The binder covered a mostly helical surface of a DUF1858 domain-containing protein from Thermotogota, where a strip of hydrophobic side chains ran between charged ones.

Target sequence: MRKVIEKIREDTTLKEIMEAHERLERALRKYGFDTCCAKMESLKDACKKKGLDVEKVLEDLNRIVEEINEEERIIREIESQFL

Starting nanobody: QVQLVESGGGLVQPGRSLRLSCAASGYTLSKVALAWYRQAPGKQRELVASITPLSYPIYADSVKGRFTISRDNGKNTVYLQMNSLKPEDTAVYYCNVVGKNYWGQGTQVTVSS

The two are predicted to dock like this:
Amino acid sequence: MRKVIEKIREDTTLKEIMEAHERLERALRKYGFDTCCAKMESLKDACKKKGLDVEKVLEDLNRIVEEINEEERIIREIESQFL
Amino acid sequence: QVQLVESGGGLVQPGRSLRLSCAASGYTLSKVALAWYRQAPGKQRELVASITPLSYPIYADSVKGRFTISRDNGKNTVYLQMNSLKPEDTAVYYCNVVGKNYWGQGTQVTVSS
């Protein structure tokens, strides 16, 4: 059964995003968000502090979510071919 | 026109290593799942190893720990490093895009004393 990461919203916390997948944590670090400790700050508030457009950041992060979910579907499909 | 060209096969003694290459033309290998298959005489082609679009490797139990799949998107090439080869690994090896029928000629691997 595929794991599905839910769509990231502007009120999603940095903690929730980084804990969902390591690629999302790396993306947060690329934007300069503090990922060394869990953050309860919303993505919207973190973007405001950095002067980033939250809509553009959401688009980037949710593209990664879509890639992760498709990757998991492909892994399950390939693994089923060995049975 | 899509072409996949396998290379790197040969005749080797048990316990030795070979590295197979698969170069693509007419098709971009980035962002697709790729696989190595093999077919021994009188047997059906079987999946040996696969690499996902995000480069996660998946192996048949018979080759885990001995074979390593990898890719170089800059060279549009997928590789299979085969260590600790056994006579049971003797086959023609093919690469392909998972779910596609772009079969090339393959490359013969023969493991014998």

Numbering is sequential along each chain, not by an antibody scheme. The target's I74, I75, I78 and F82 formed the strip, with E71 and R23 at one end. The nanobody met it mainly through CDR2, assisted by framework residues L47 and A60. All structures here were predicted by computer, and every outcome was calculated from their interfaces rather than measured.

Each candidate was built from and compared with the template, the best design so far. Swaps always name nanobody residues.

## Candidate 1: A33L and S50E

A33 in CDR1 grazed the target's I74 and I78, while S50 in CDR2 rested against I78. The pair was predicted to be very harmful. No reliable complex emerged, perhaps because leucine crowded a tight space or glutamate brought charge against the hydrophobic strip.

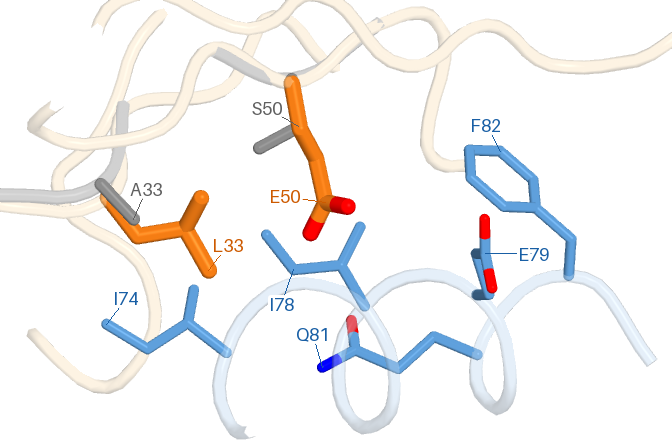
A33L and S50E laid onto the template's pose near target I74, I78 and F82, with old side chains gray, new ones orange and target residues blue. These views use one predicted model apiece and draw its polar contacts as dashes; the text goes by what most predictions agree on, which may be fewer bonds.

## Candidate 2: A33L and Y56G

The same change at A33 came with removal of CDR2's Y56 ring, which lay against target I75. Predicted affinity was much lower, and the binding position was uncertain. Added bulk at 33 was again a suspect, though glycine could also have loosened the loop.

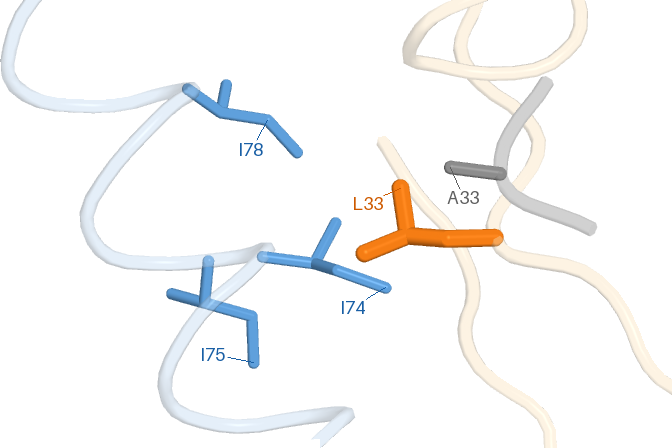
A33L beside target I74, I75 and I78.

## Candidate 3: L54I and Y56D

L54 in CDR2 touched the target's R23 and E71 and hydrogen-bonded to E71 through the backbone; Y56 covered I75. These swaps were expected to hurt badly. Without a dependable model, one could only suspect that aspartate repelled nearby glutamates or that isoleucine's early branch cramped the loop.

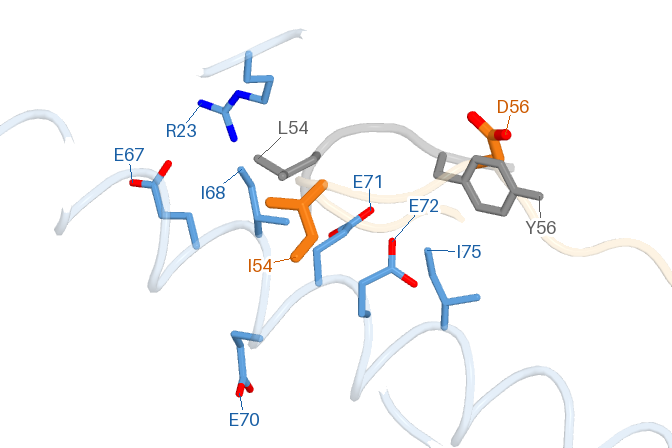
L54I and Y56D laid onto the template's pose near target R23, E71 and I75.

## Candidate 4: S50P and L54F

Proline replaced the serine next to target I78, and phenylalanine replaced the leucine next to R23 and E71. Predicted affinity was lower. The nanobody could not be placed with confidence; proline, which lacks a backbone NH, may have disturbed the strand leading into the loop.

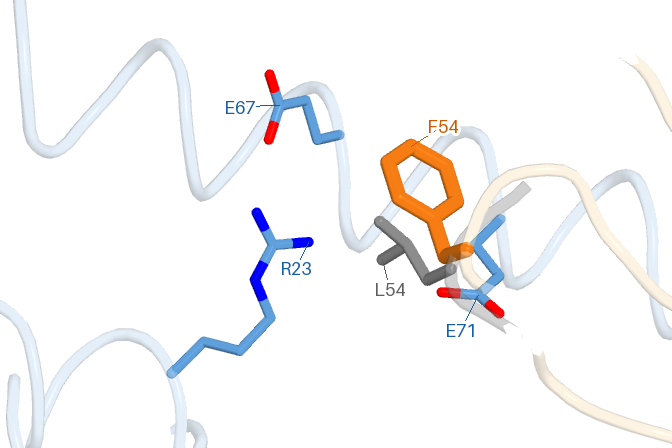
L54F beside target R23, E67 and E71.

## Candidate 5: L54Y and I58L

Alongside another swap of L54, this candidate changed I58 in CDR2, which spanned the target's I75, I78, E79 and F82. The pair was predicted to be harmless, with no clear benefit. Y54 reached E67 and still touched E71, but lost R23 and the backbone hydrogen bond, while L58 let go of I75. Gains and losses may have balanced, and the template stayed.

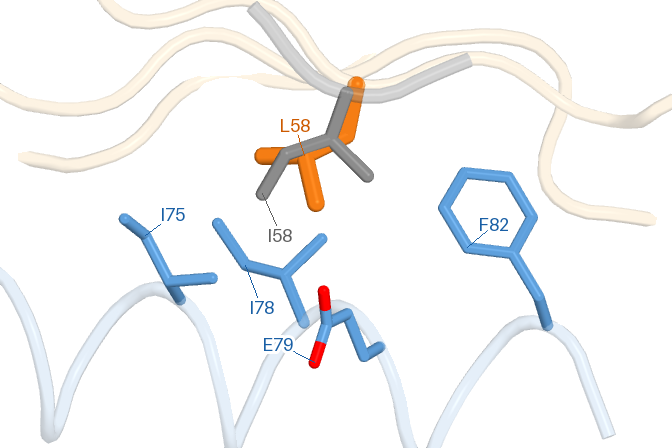
I58L beside target I75, I78, E79 and F82.

## Candidate 6: Y56I and I58D

Both original residues touched target I75, with I58 extending along the strip to F82. The swaps were expected to hurt severely, and no trustworthy pose was found. Aspartate at 58 looked the likelier cause, since it would shed water to face hydrophobic residues and acidic E79.

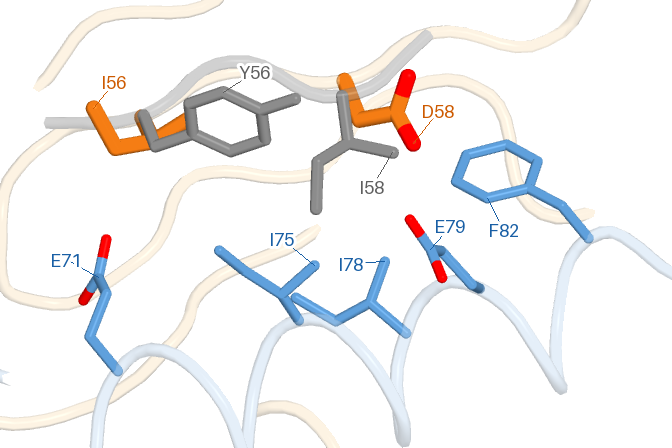
I58D and Y56I near target I75, I78, E79 and F82.

## Candidate 7: K31G and Y56K

K31 in CDR1 had no steady contact with the target, whereas Y56 leaned on I75. This pair was predicted to be helpful and became the template. G31 made no steady contact either, and K56 only brushed E71 and I75, so contacts did not explain the gain. Lysine's positive charge may have suited the acidic helix, or glycine may have relaxed CDR1.

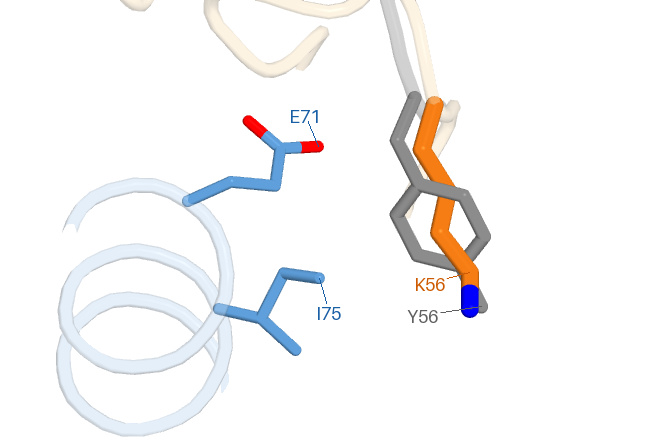
Y56K beside target E71 and I75.

## Candidate 8: A33Y and P53Y

Tyrosines replaced A33, at the fringe of target I74 and I78, and CDR2's P53, which sat against I74. Predicted affinity was far lower. The complex was too uncertain to interpret, but two large rings may have been more than the space around I74 could hold.

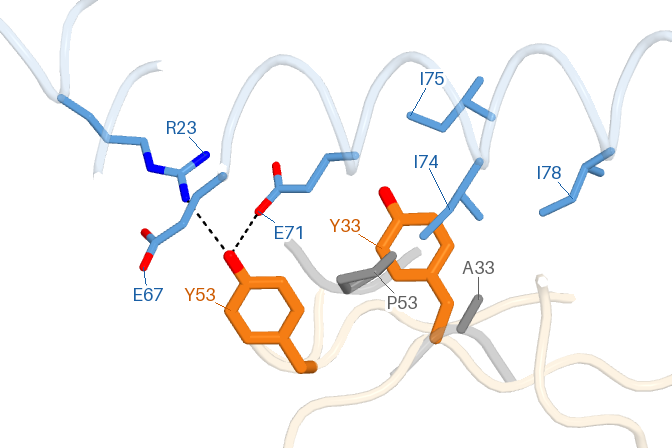
P53Y and A33Y near target E71, I74 and I78.

## Candidate 9: L54F and K56N

L54 still contacted the target's R23 and E71, and the recently added K56 skimmed E71 and I75. Changing them was predicted to be very harmful. Yet F54 added E67, N56 hydrogen-bonded to E71, and the nanobody's T52 gained contact with I75. Losing the backbone hydrogen bond at 54 and the positive charge at 56 may have outweighed those additions.

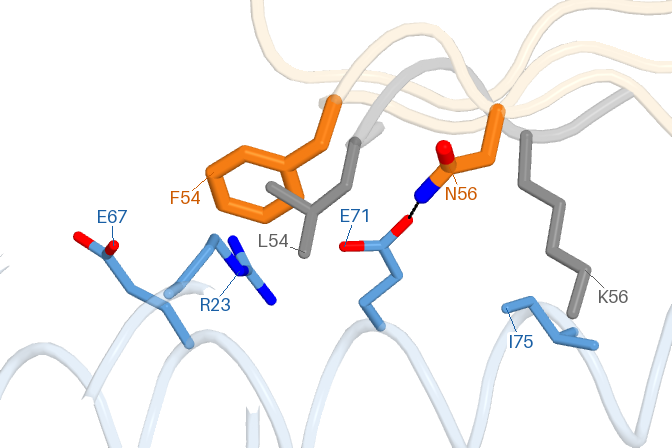
L54F and K56N near target R23, E67, E71 and I75.

## Candidate 10: P53L and L54F

These loop neighbors touched different parts of the target: P53 met I74, and L54 met R23 and E71. Predicted affinity was higher, so both swaps entered the template. L53 lay against E70, E71 and I74, while F54 spread across R23, E67, I68 and E71. Both made backbone hydrogen bonds to E71.

Replacing proline frees a backbone NH, which plausibly let the loop grip E71 and seat the larger ring. That would fit F54's poorer showing beside P53, although the other swaps in those candidates prevented a clean comparison.

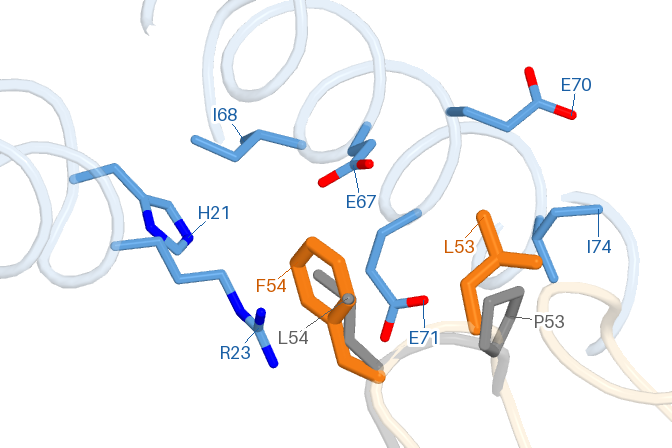
L54F and P53L near target R23, E67, I68, E70, E71 and I74.

## Candidate 11: I58L and Y59N

In the new template, I58 contacted target I75, I78 and F82, and its CDR2 neighbor Y59 just reached F82. The swaps were expected to hurt greatly. N59 kept that faint contact, but L58 lost F82, and V98 in CDR3 came away from I78. The hold on the strip apparently weakened, though I58L had been tolerated in candidate 5 with a different partner and template.

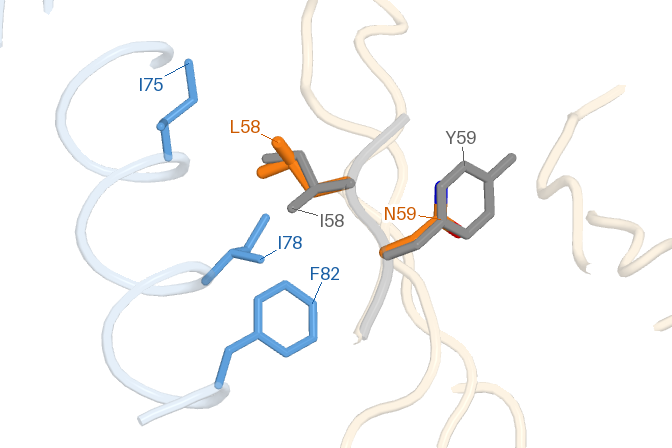
I58L and Y59N near target I75, I78 and F82.

## Candidate 12: L34M and L53P

L34 in CDR1 had no regular target contact; L53 touched E70, E71 and I74 and hydrogen-bonded to E71. Predicted affinity was much lower, with no convincing docked arrangement. Restoring proline would remove the NH available to E71, though methionine might also have disturbed the nanobody's core.

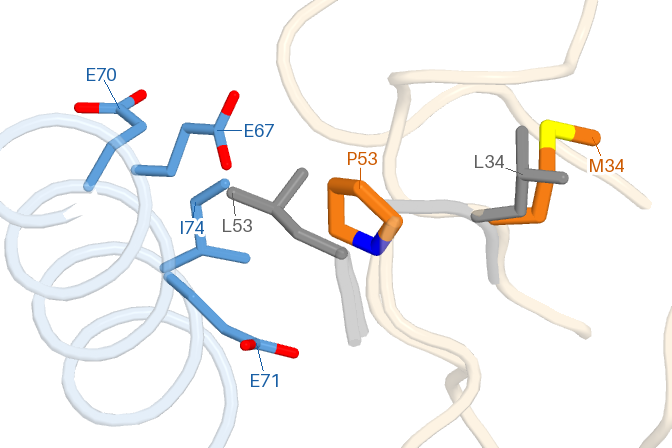
L53P and L34M near target E70, E71 and I74.

## Candidate 13: F54Y and Y59W

This candidate added a hydroxyl to the ring covering target R23, E67, I68 and E71, and enlarged the residue grazing F82. It was predicted to be strongly harmful, and its placement was unreliable. Tyrosine had been tolerated at 54 in candidate 5, so either the altered loop left it less room or W59 was the problem.

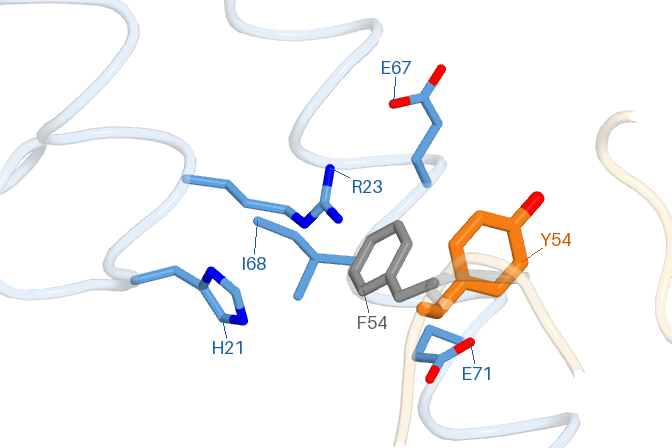
F54Y laid onto the template's pose near target R23, E67, I68 and E71.

## Candidate 14: F54L and K56Y

Two starting residues returned, replacing F54 over the target's R23, E67, I68 and E71, and K56 near E71 and I75. The reversal was expected to hurt considerably. Y56 regained firm contact with I75, but L54 no longer reached E67 or I68. Hydrogen bonds from the nanobody's L53 to E71 and framework Y37 to Q81 also disappeared, suggesting effects across the interface.

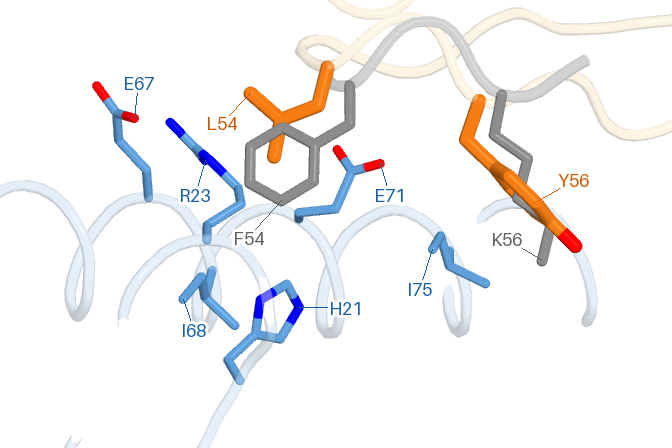
F54L and K56Y near target R23, E67, I68, E71 and I75.

## Candidate 15: T52V and F54L

T52 in CDR2 touched and hydrogen-bonded to target E71, which also lay against F54. Predicted affinity was far lower, and the model settled on no credible pose. Valine resembles threonine in shape but lacks its hydroxyl, so E71 probably lost a polar partner just as the side chain at 54 shrank.

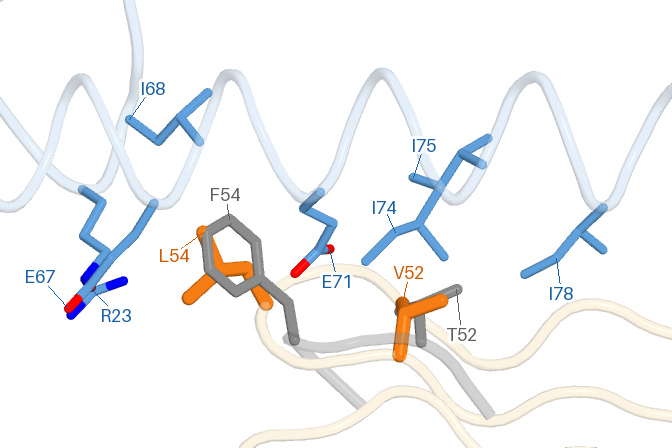
F54L and T52V near target R23, E67, I68 and E71.

## Candidate 16: S50D and Y59T

S50 adjoined the target's I78, and Y59 lightly met F82. The pair was predicted to be very harmful. No firm structure was available to explain it, but, as in candidate 1, an acid at 50 would have been poorly matched to hydrophobic I78.

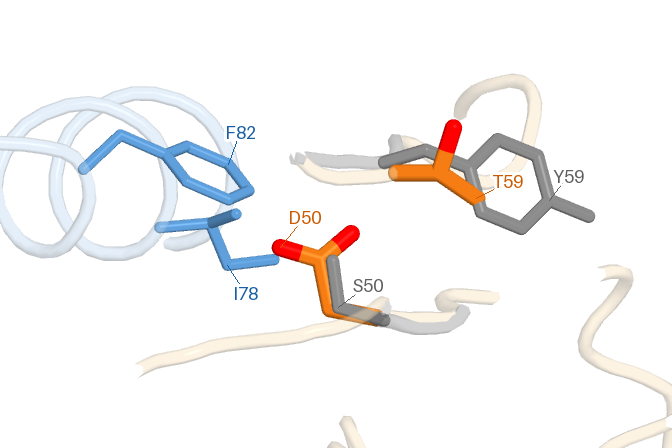
S50D and Y59T laid onto the template's pose near target I78 and F82.

## Candidate 17: T52E and F54T

Both T52 and F54 contacted and hydrogen-bonded to target E71, the latter through the backbone. Replacing them was expected to hurt badly, and the binding mode became uncertain. Glutamate at 52 would likely repel E71, while threonine could cover little of the ring's former surface.

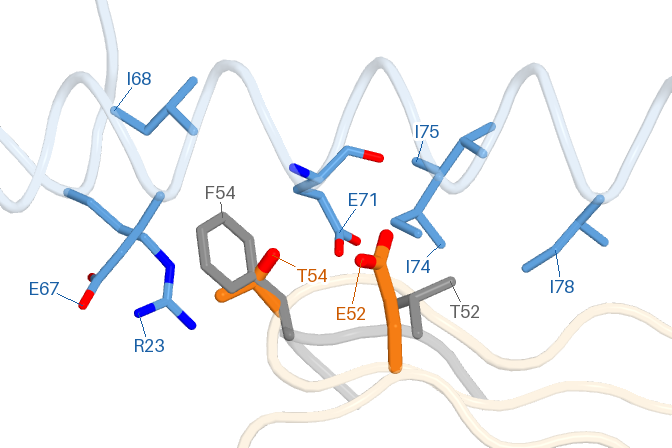
F54T and T52E laid onto the template's pose near target R23, E67, I68 and E71.

## Candidate 18: F54L and Y59R

Leucine replaced the ring spanning target R23, E67, I68 and E71, and arginine replaced the tyrosine at the edge of F82. Predicted affinity was much lower. R59 still grazed F82, and L54 kept R23, E71 and its backbone hydrogen bond but lost E67 and I68. That loss echoed candidate 14 and pointed toward the missing ring, although R59 could have contributed.

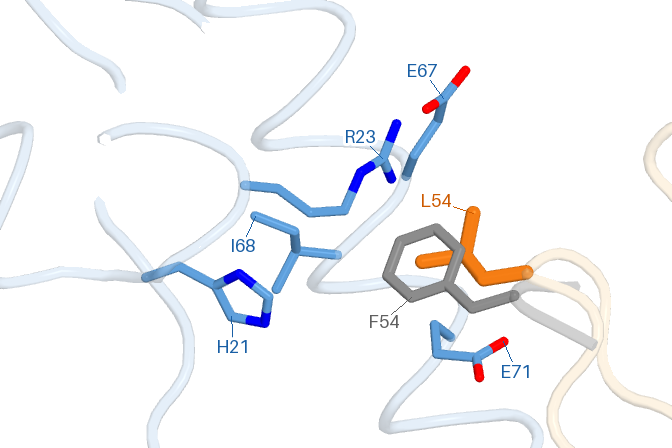
F54L beside target R23, E67, I68 and E71.

## What the predictions favored

The best design was candidate 10, carrying K31G, P53L, L54F and Y56K. Its predicted affinity was far higher than the starting nanobody's, and its interface was modelled with moderate confidence.

Final nanobody: QVQLVESGGGLVQPGRSLRLSCAASGYTLSGVALAWYRQAPGKQRELVASITLFSKPIYADSVKGRFTISRDNGKNTVYLQMNSLKPEDTAVYYCNVVGKNYWGQGTQVTVSS

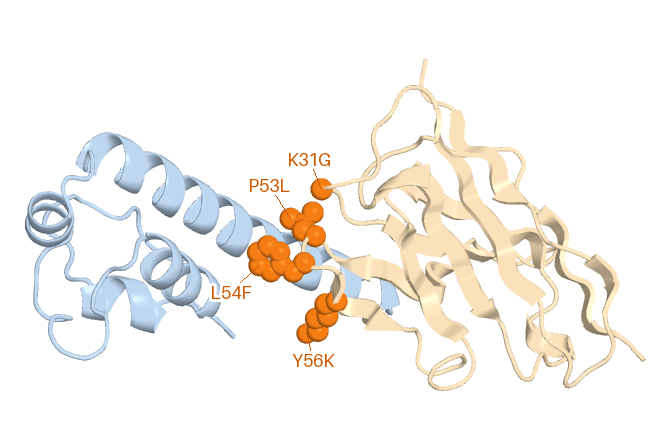
The final complex, with the target pale blue, the nanobody pale orange and side chains that differ from the start as orange spheres.

Because swaps came in pairs, preferences at single positions remained inferences. Around target E71, the predictions favored hydrogen-bonding partners: a threonine hydroxyl at nanobody position 52 and the backbone at 53 and 54. Leucine at 53 covered E70 and I74, and with it in place, phenylalanine at 54 reached from R23 to E67 and I68. Lysine at 56, which arrived with G31, offered positive charge near the acidic helix.

Along the target's I75, I78 and F82, the predictions favored isoleucine at 58 and small, uncharged residues at 33 and 50. The nanobody's L47, A60 and V98 added hydrophobic contact, and Y37 hydrogen-bonded to target Q81.

The predictions argued against acids at 50, 52, 56 or 58, bulk at 33, proline at 50, and a return to proline at 53 or a smaller side chain at 54. Every candidate that replaced Y59 also fared poorly. Overall, they favored a binder that covered the hydrophobic strip closely, supplied hydrogen bonds to E71 and kept negative charge away from this face.